# Tuning a nanobody against a WPP domain-containing protein

The target was a WPP domain-containing protein from Araucariaceae.

Target sequence: MAASQFSFSLWPPSERTRAAVVERMEKTLSSPSVLSKKYGQFDTEQAYSVAKRIEEEAFAASKDAATSESGDNGSHVLQFYSKEISKRMLEAAKSHASNQNTPHDNHSVSQEGAPNPATQASDS

Starting nanobody, numbered sequentially along the chain rather than by an antibody scheme: EVQLVESGGGLVQAGESLRLSCAASGSFDESSIVGWYRQPPGKQREGVAAIGDPDDIQYAESVKGRFAISKANAKNTVYLQMNSLRPEDTAVYYCKVFGIYGGYWGQGTQVTVSS

Co-folded model of the target and the binder:
């Protein structure tokens, strides 16, 4: 939606900006990133689907929050939108890690590893 | 997370120009909305200008025609060109980014305009 020329308003972001948000989230989820290194990498189609849903939900929640003309020029709504995006992306990444499986028991540290001689070191 | 560093502030006389820069340690792109804000002495912080995609630029009425915001995504930098400065433009100027990791403020740069 076009912003009024006579008021300073950050909300809503343009359609182009919203598409860029989806694309950036998709890249963050499907490529090496802080999130994907910690929680696992999505494949590209999965990442796009999740990013699209997250952005749509965040925008809708922010639209509901944008019920007053407080004179903040939409800054609070945009902050809320940005926070909703960040929160939902983290939740999706954590959920993705859980769905891919719980880690197998890694507590057996000094067990046999690769056929590397380092696993046979004796301590004195 | 993104760290923001403003620069370019200083002391100038009325009618002169300054160019502020906001440099990010992370990436700016079309998904980033960047705003300039200012806090005049003894007043609350107020919005000055904001830029999202190249066609989504907003200005406060008090600066329209005098200030110009631009974004150099390849340099992770947003600029605020401030022309025809007035004493009432005296403030600490802050940049803020709104992105997929949340919103972040810079540390601020002082602009002082003497009459």

All structures and binding outcomes here were computed, not measured.

## Round 1: S32->L/G103->T

Binder S32 in CDR1 had no consistent partner, and G103 in CDR3 only grazed target Q79 and S82. Next to the starting design, the S32->L/G103->T variant was predicted to bind better, and it became the reference.

L32 rested against target V21 and T103 against Q79, while binder S31 lost its contacts and D29 traded its salt bridge with target R24 for a backbone hydrogen bond. Both larger side chains plausibly filled spare room, though neither was tested alone.

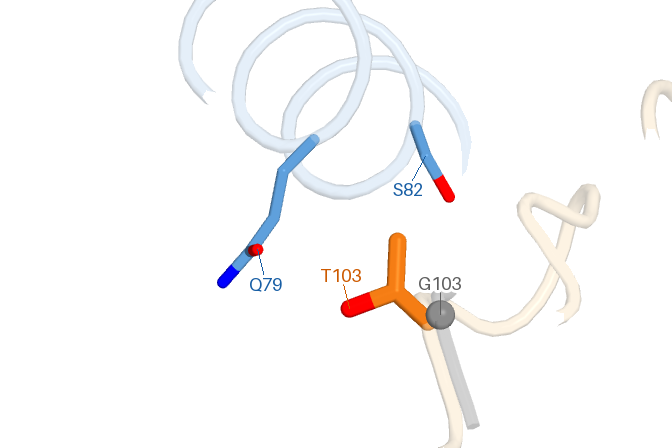
G103->T beside target Q79 and S82, with the old side chain gray, the new one orange and target residues blue. In every panel, a dashed line is a polar contact in that particular model; the text goes by what most predictions agree on, which may be fewer bonds.

## Round 2: D29->W/D53->W

Binder D29 had a backbone hydrogen bond to target R24. D53 in CDR2 formed a salt bridge with that arginine, touched A20 and bonded backbone to backbone with T17. As a result of D29->W/D53->W, predicted affinity was lost.

W29 found no stable partner, and W53 lay against target A20 and R24. Removing two carboxylates near an arginine probably cost more than the rings returned, even though binder E30 picked up a salt bridge to it.

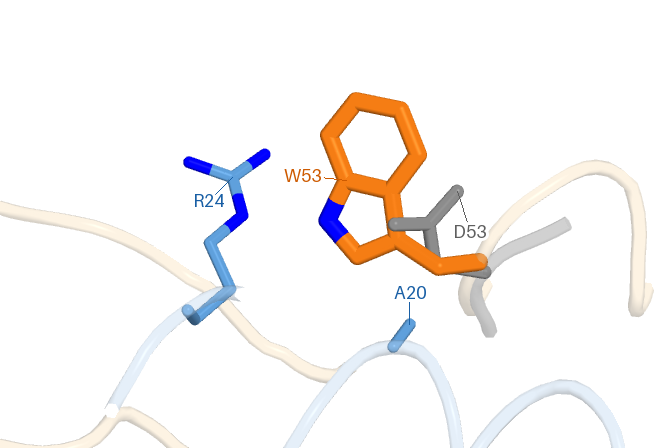
D53->W with target A20 and R24.

## Round 3: G99->L

Binder G99 in CDR3 made a backbone hydrogen bond to target S82. The computed verdict on G99->L was greatly reduced binding.

L99 kept that bond but added nothing. Meanwhile, binder K96 lost its hydrogen bond to target Q79, and binder I100 came off target I85. Glycine is tiny and allows unusual backbone angles, either of which may have helped the loop sit close to the helix.

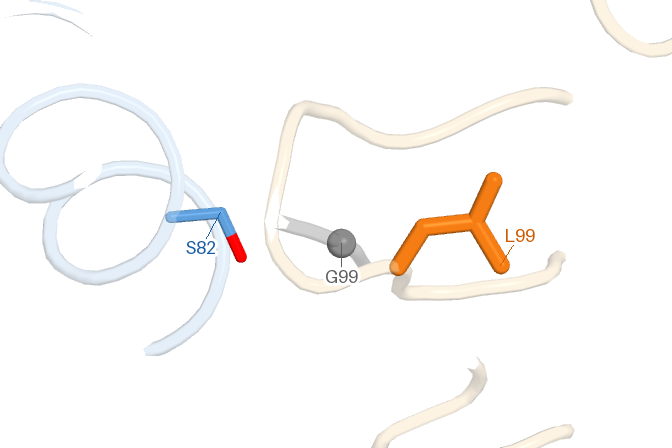
G99->L with target S82.

## Round 4: I33->V/D56->R

Binder I33 contacted target T17 and L78, while D56 in CDR2 hydrogen-bonded to target S14 and T17. Compared with the reference, the I33->V/D56->R variant was predicted to bind better, and both substitutions were carried forward.

The nanobody moved. V33 touched target L10 and L78, R56 bonded to the target backbone at S9 and P12, and binder L32 left target V21 for Y81. Arginine's long reach and hydrogen-bond donors suit exposed loop carbonyls, while the smaller valine may have allowed the move. Their contributions could not be separated.

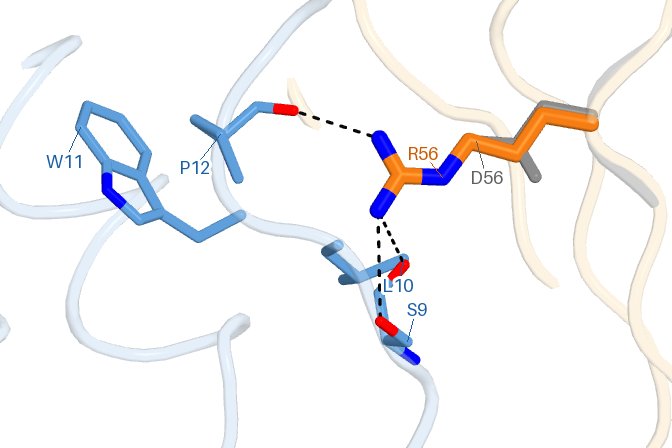
D56->R with target S9, L10, W11 and P12, the old binder overlaid on the new pose.

## Round 5: D53->S/Y59->E

In the new reference, binder D53 hydrogen-bonded to target S14 and T17, and Y59 brushed target F6. With D53->S/Y59->E, a great deal of predicted affinity was lost.

S53 managed only a backbone bond to target T17, E59 barely reached target S7, and binder A60 lost target F6. Weaker polar anchoring at the start of the helix could explain this, as could replacing an aromatic ring with a charge near F6.

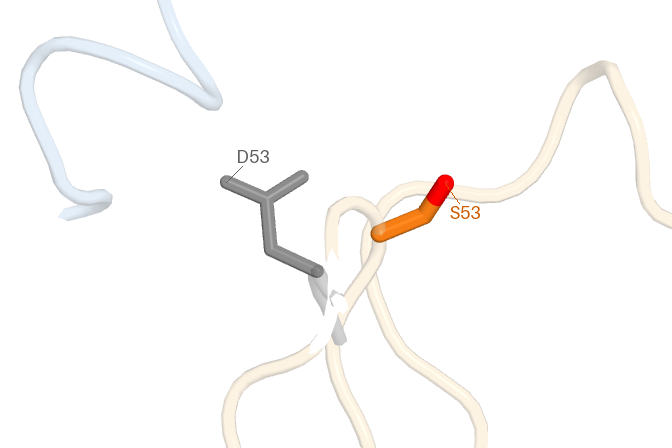
D53->S, with the old binder overlaid on the new pose.

## Round 6: I100->E/Y101->D

Binder I100 sat against target V21, R24 and I85, with a backbone bond to S82. Its neighbor Y101 covered target M25, T28, I85 and M89 and hydrogen-bonded to T28. The modelled verdict on I100->E/Y101->D was sharply reduced binding.

The variant could not be placed reliably, so its contacts were unknown. Two carboxylates would probably pay heavily for shedding water against this largely hydrophobic patch.

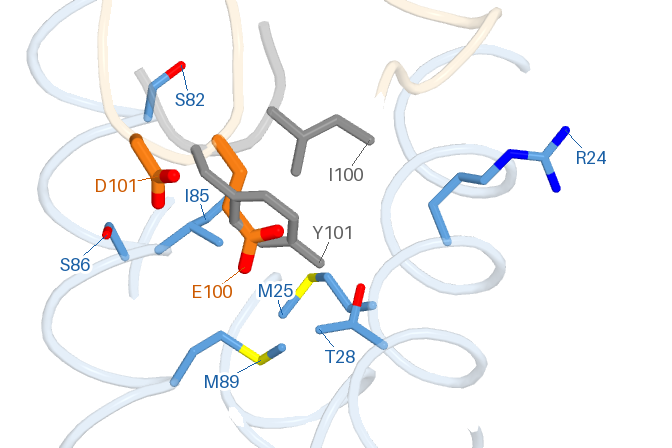
I100->E/Y101->D overlaid on the reference pose, with target R24, M25, T28, S82, I85, S86 and M89.

## Round 7: F98->M/I100->W

Binder F98 lay against target L10, S75 and L78, and I100 against target V21, R24 and I85. Next to the reference, the F98->M/I100->W variant was expected to bind far worse.

M98 retained only target L10. W100 spread toward target L78 and Y81 in a shifted pose, and binder L32 and V33 lost contacts in that same area. The bulky indole may have displaced CDR1, while methionine covered less than the ring it replaced.

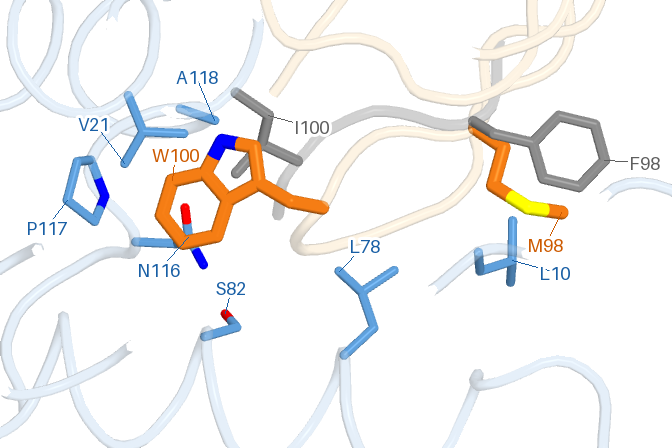
F98->M/I100->W with target L10, V21, L78, S82, N116, P117 and A118.

## Round 8: G102->I

Binder G102 made only glancing contact with target S82. As a result of G102->I, predicted affinity fell.

I102 gained no lasting partner. The pose changed, taking binder V33 from target L10 and L78 to F8, and binder L32 off target Y81. A branched side chain here likely disturbed the shape of CDR3, with effects reaching CDR1.

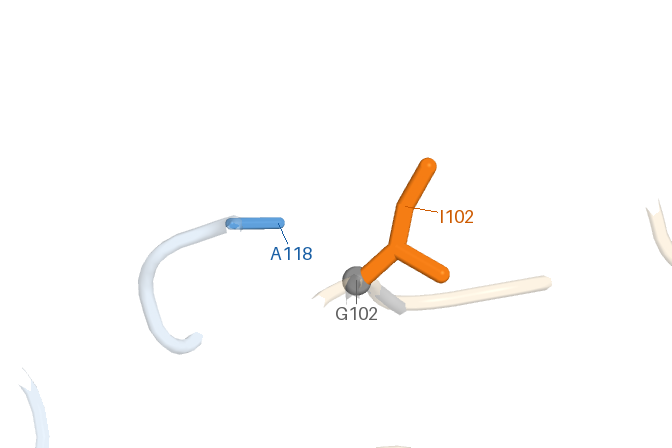
G102->I with target A118, the old binder overlaid on the new pose.

## Round 9: E30->Y/I100->R

Binder E30 leaned on target R24 and formed a salt bridge with it, while I100 occupied the target's V21, R24 and I85 patch. The computed verdict on E30->Y/I100->R was much weaker binding.

No trustworthy pose emerged. A reasonable guess is that R100 brought positive charge to a greasy site beside target R24, just as the compensating glutamate was removed.

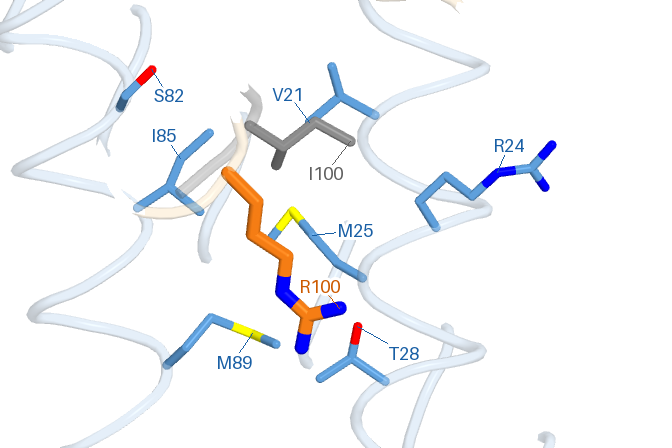
I100->R overlaid on the reference pose, with target V21, R24, M25, T28, S82, I85 and M89.

## Round 10: L32->F/I100->F

Binder L32 touched target L78 and Y81, close to where I100 met target V21, R24 and I85. Against the reference, the L32->F/I100->F variant was predicted to bind far worse.

F32 added target P13 and T17, and F100 kept the isoleucine's packing partners but not its backbone bond to target S82. The pose shifted, and binder V33, Q58 and Y101 lost contacts. One or both rings may have fitted poorly, but this pair alone could not show which.

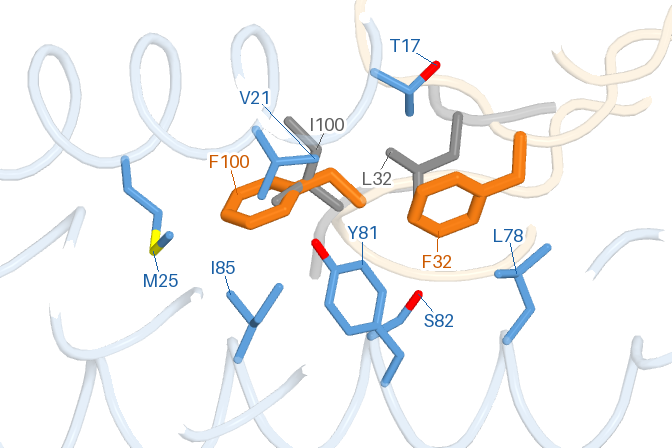
L32->F/I100->F with target T17, V21, M25, L78, Y81, S82 and I85.

## Round 11: L32->I/T103->K

Binder L32 rested on target L78 and Y81, and T103 on target Q79. L32->I/T103->K led to a loss of predicted affinity.

In an altered pose, I32 touched target L10 and L78 but not Y81, and K103 had no steady partner. Isoleucine's branching near the backbone may have suited the site less well, or the flexible lysine may have preferred solvent.

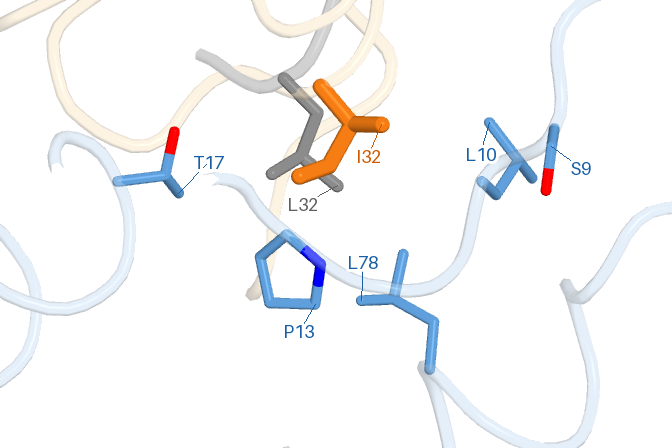
L32->I with target S9, L10, P13, T17 and L78.

## Round 12: E30->Y/T103->Y

Binder E30 was salt-bridged to target R24, and T103 contacted target Q79. The modelled verdict on E30->Y/T103->Y was essentially unchanged binding, so the reference stayed.

Y30 lay across target T17, A20 and R24, and Y103 kept target Q79. New packing may have offset the lost salt bridge. Because tyrosine at 30 was tolerated here, I100->R looked the likelier cause of the round 9 loss.

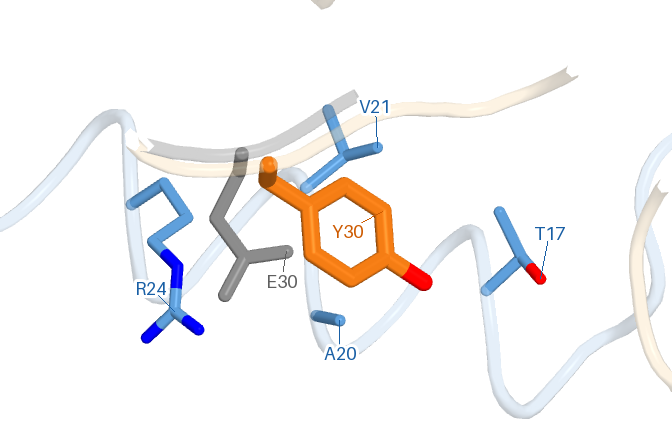
E30->Y with target T17, A20, V21 and R24.

## Round 13: Y101->F

Binder Y101 contacted target M25, T28, I85 and M89, with a hydrogen bond to T28. Next to the reference, the Y101->F variant was predicted to bind worse.

F101 kept the hydrophobic partners and gained target R24 and a backbone bond to S86, but lost T28 entirely. Since only a hydroxyl had been removed, its link to that threonine probably mattered in this pose.

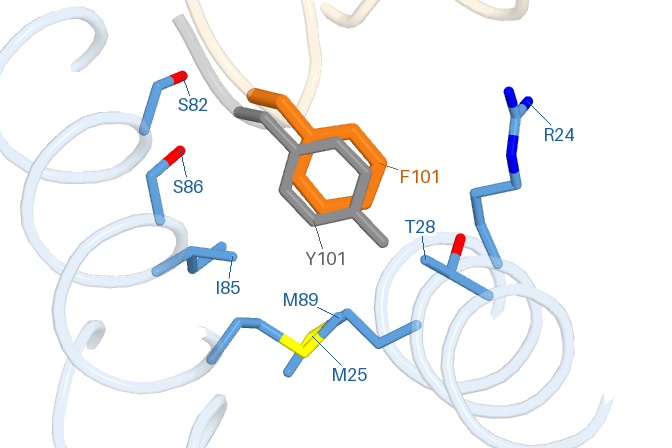
Y101->F with target R24, M25, T28, S82, I85, S86 and M89.

## Round 14: S31->F/I100->Q

Binder S31 had no regular partner, whereas I100 touched target V21, R24 and I85 and had a backbone bond to S82. As a result of S31->F/I100->Q, computed affinity dropped.

F31 remained unengaged. Q100 kept target V21 and R24 and bonded to the V21 backbone, but lost I85 and S82. A neutral amide seemed more tolerable here than a charge, though it probably could not replace isoleucine's nonpolar surface.

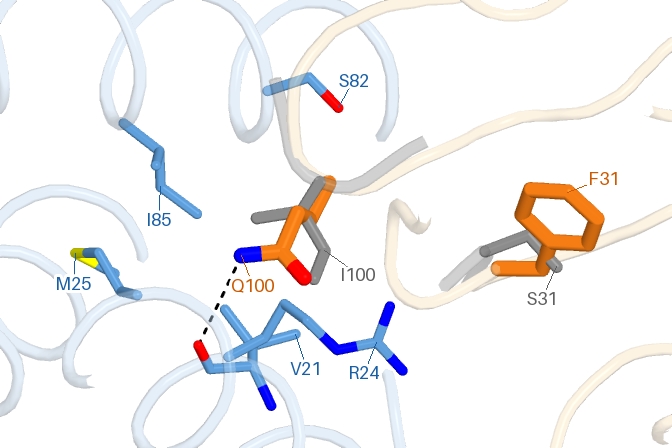
S31->F/I100->Q with target V21, R24, M25, S82 and I85.

## Round 15: Y59->Q/Y101->L

Binder Y59 skimmed target F6, while Y101 spanned target M25, T28, I85 and M89. The predicted verdict on Y59->Q/Y101->L was greatly reduced binding.

Q59 made no steady contact and L101 hardly reached target T28. The pose moved, pulling binder F98 off target L10 and S75. Losing the broad ring at 101 was the likeliest cause, although both variants that replaced Y59 fared very badly.

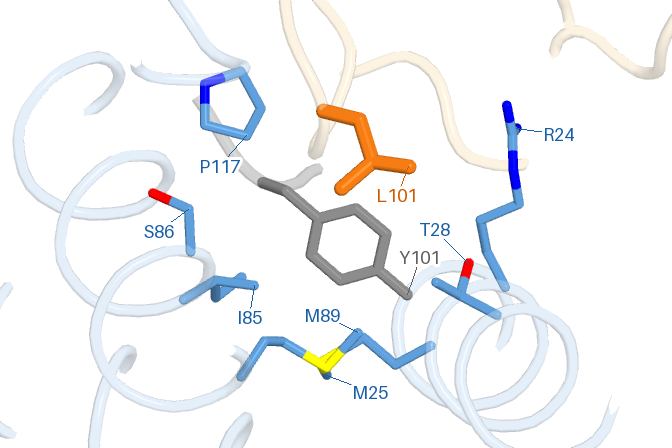
Y101->L with target R24, M25, T28, I85, S86, M89 and P117.

## Round 16: E30->I/D53->Y

Binder E30 paired with target R24, and D53 hydrogen-bonded to target S14 and T17. Compared with the reference, the E30->I/D53->Y variant was expected to bind worse.

I30 touched target A20 and R24, and Y53 touched target T17 and A20, but neither kept the polar interactions. Giving up the salt bridge had been tolerable in round 12, which cast suspicion on the loss of D53.

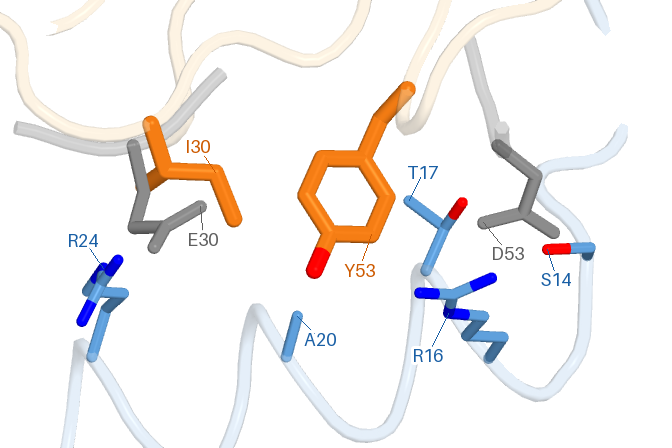
E30->I/D53->Y with target S14, R16, T17, A20 and R24.

## Round 17: L32->F

Binder L32 still sat against target L78 and Y81. As a result of L32->F, predicted affinity was gained, and this variant became the reference.

F32 extended across target T17, V21, L78, Y81 and S82, apparently filling the space between the helices more fully. In the adjusted pose, binder S31 and D53 engaged target R24, and framework Y37 hydrogen-bonded to target S75. The round 10 loss therefore pointed to I100->F, alone or in combination with this ring.

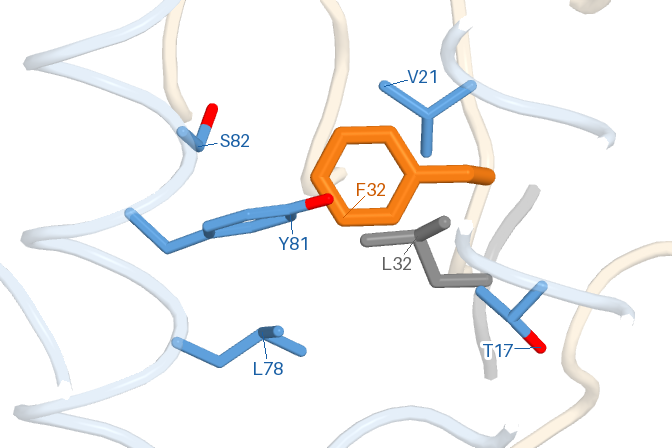
L32->F with target T17, V21, L78, Y81 and S82.

## Round 18: Q58->I/G102->N

Binder Q58 lay on target F8 and hydrogen-bonded to the S9 backbone, while G102 now had a backbone bond to target S82. The computed verdict on Q58->I/G102->N was far weaker binding.

I58 touched target F8 and L10, N102 only grazed target S82, and both hydrogen bonds disappeared, as did the one from binder Y37. Extra hydrophobic contact apparently could not compensate. Replacing G102 had also hurt in round 8, but either substitution could have contributed.

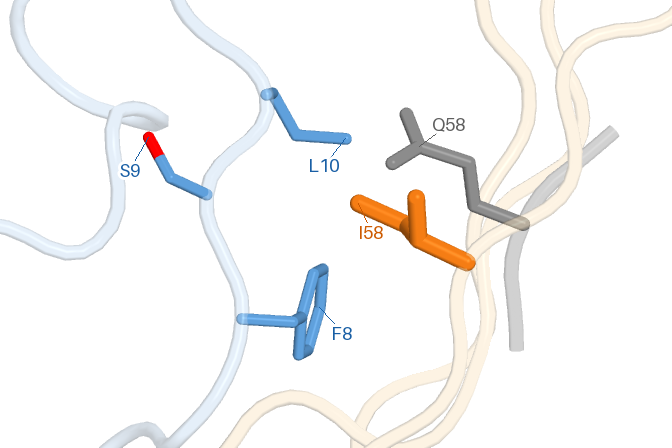
Q58->I with target F8, S9 and L10.

## What this target wants from a binder

The best design came from round 17. It carried S32->F/I33->V/D56->R/G103->T and was predicted to bind far better than the start, with a confidently modelled interface.

Final sequence: EVQLVESGGGLVQAGESLRLSCAASGSFDESFVVGWYRQPPGKQREGVAAIGDPDRIQYAESVKGRFAISKANAKNTVYLQMNSLRPEDTAVYYCKVFGIYGTYWGQGTQVTVSS

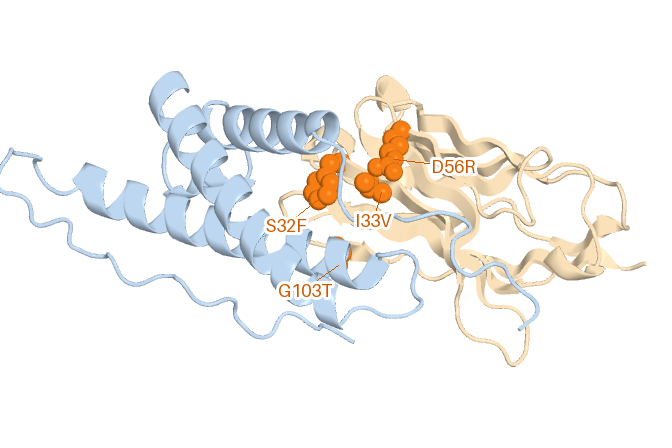
The final complex, with the target pale blue, the binder pale orange and side chains that differ from the start as orange spheres.

The predictions favored a closely fitted hydrophobic center. Binder F32 bridged the target helices around V21, L78 and Y81, and F98 covered target L10, L78 and Q79. Isoleucine was preferred at binder position 100, ending against target R24, M25, T28 and I85. Tyrosine was preferred at 101, ending against target T28 and L35.

Around that center, they favored keeping polar partners: binder D53 for target T17 and R24, Q58 for the target S9 backbone, Y37 for target S75 and K96 for target Q79. Glycine suited binder positions 99 and 102, beside target S82. V33, R56 and T103 arrived in favorable pairs, so their individual value remained uncertain.

The predictions argued against enlarging either glycine, putting a charge or an aromatic ring at 100, removing the hydroxyl or ring at 101, and trading CDR2 hydrogen bonds for hydrophobic bulk.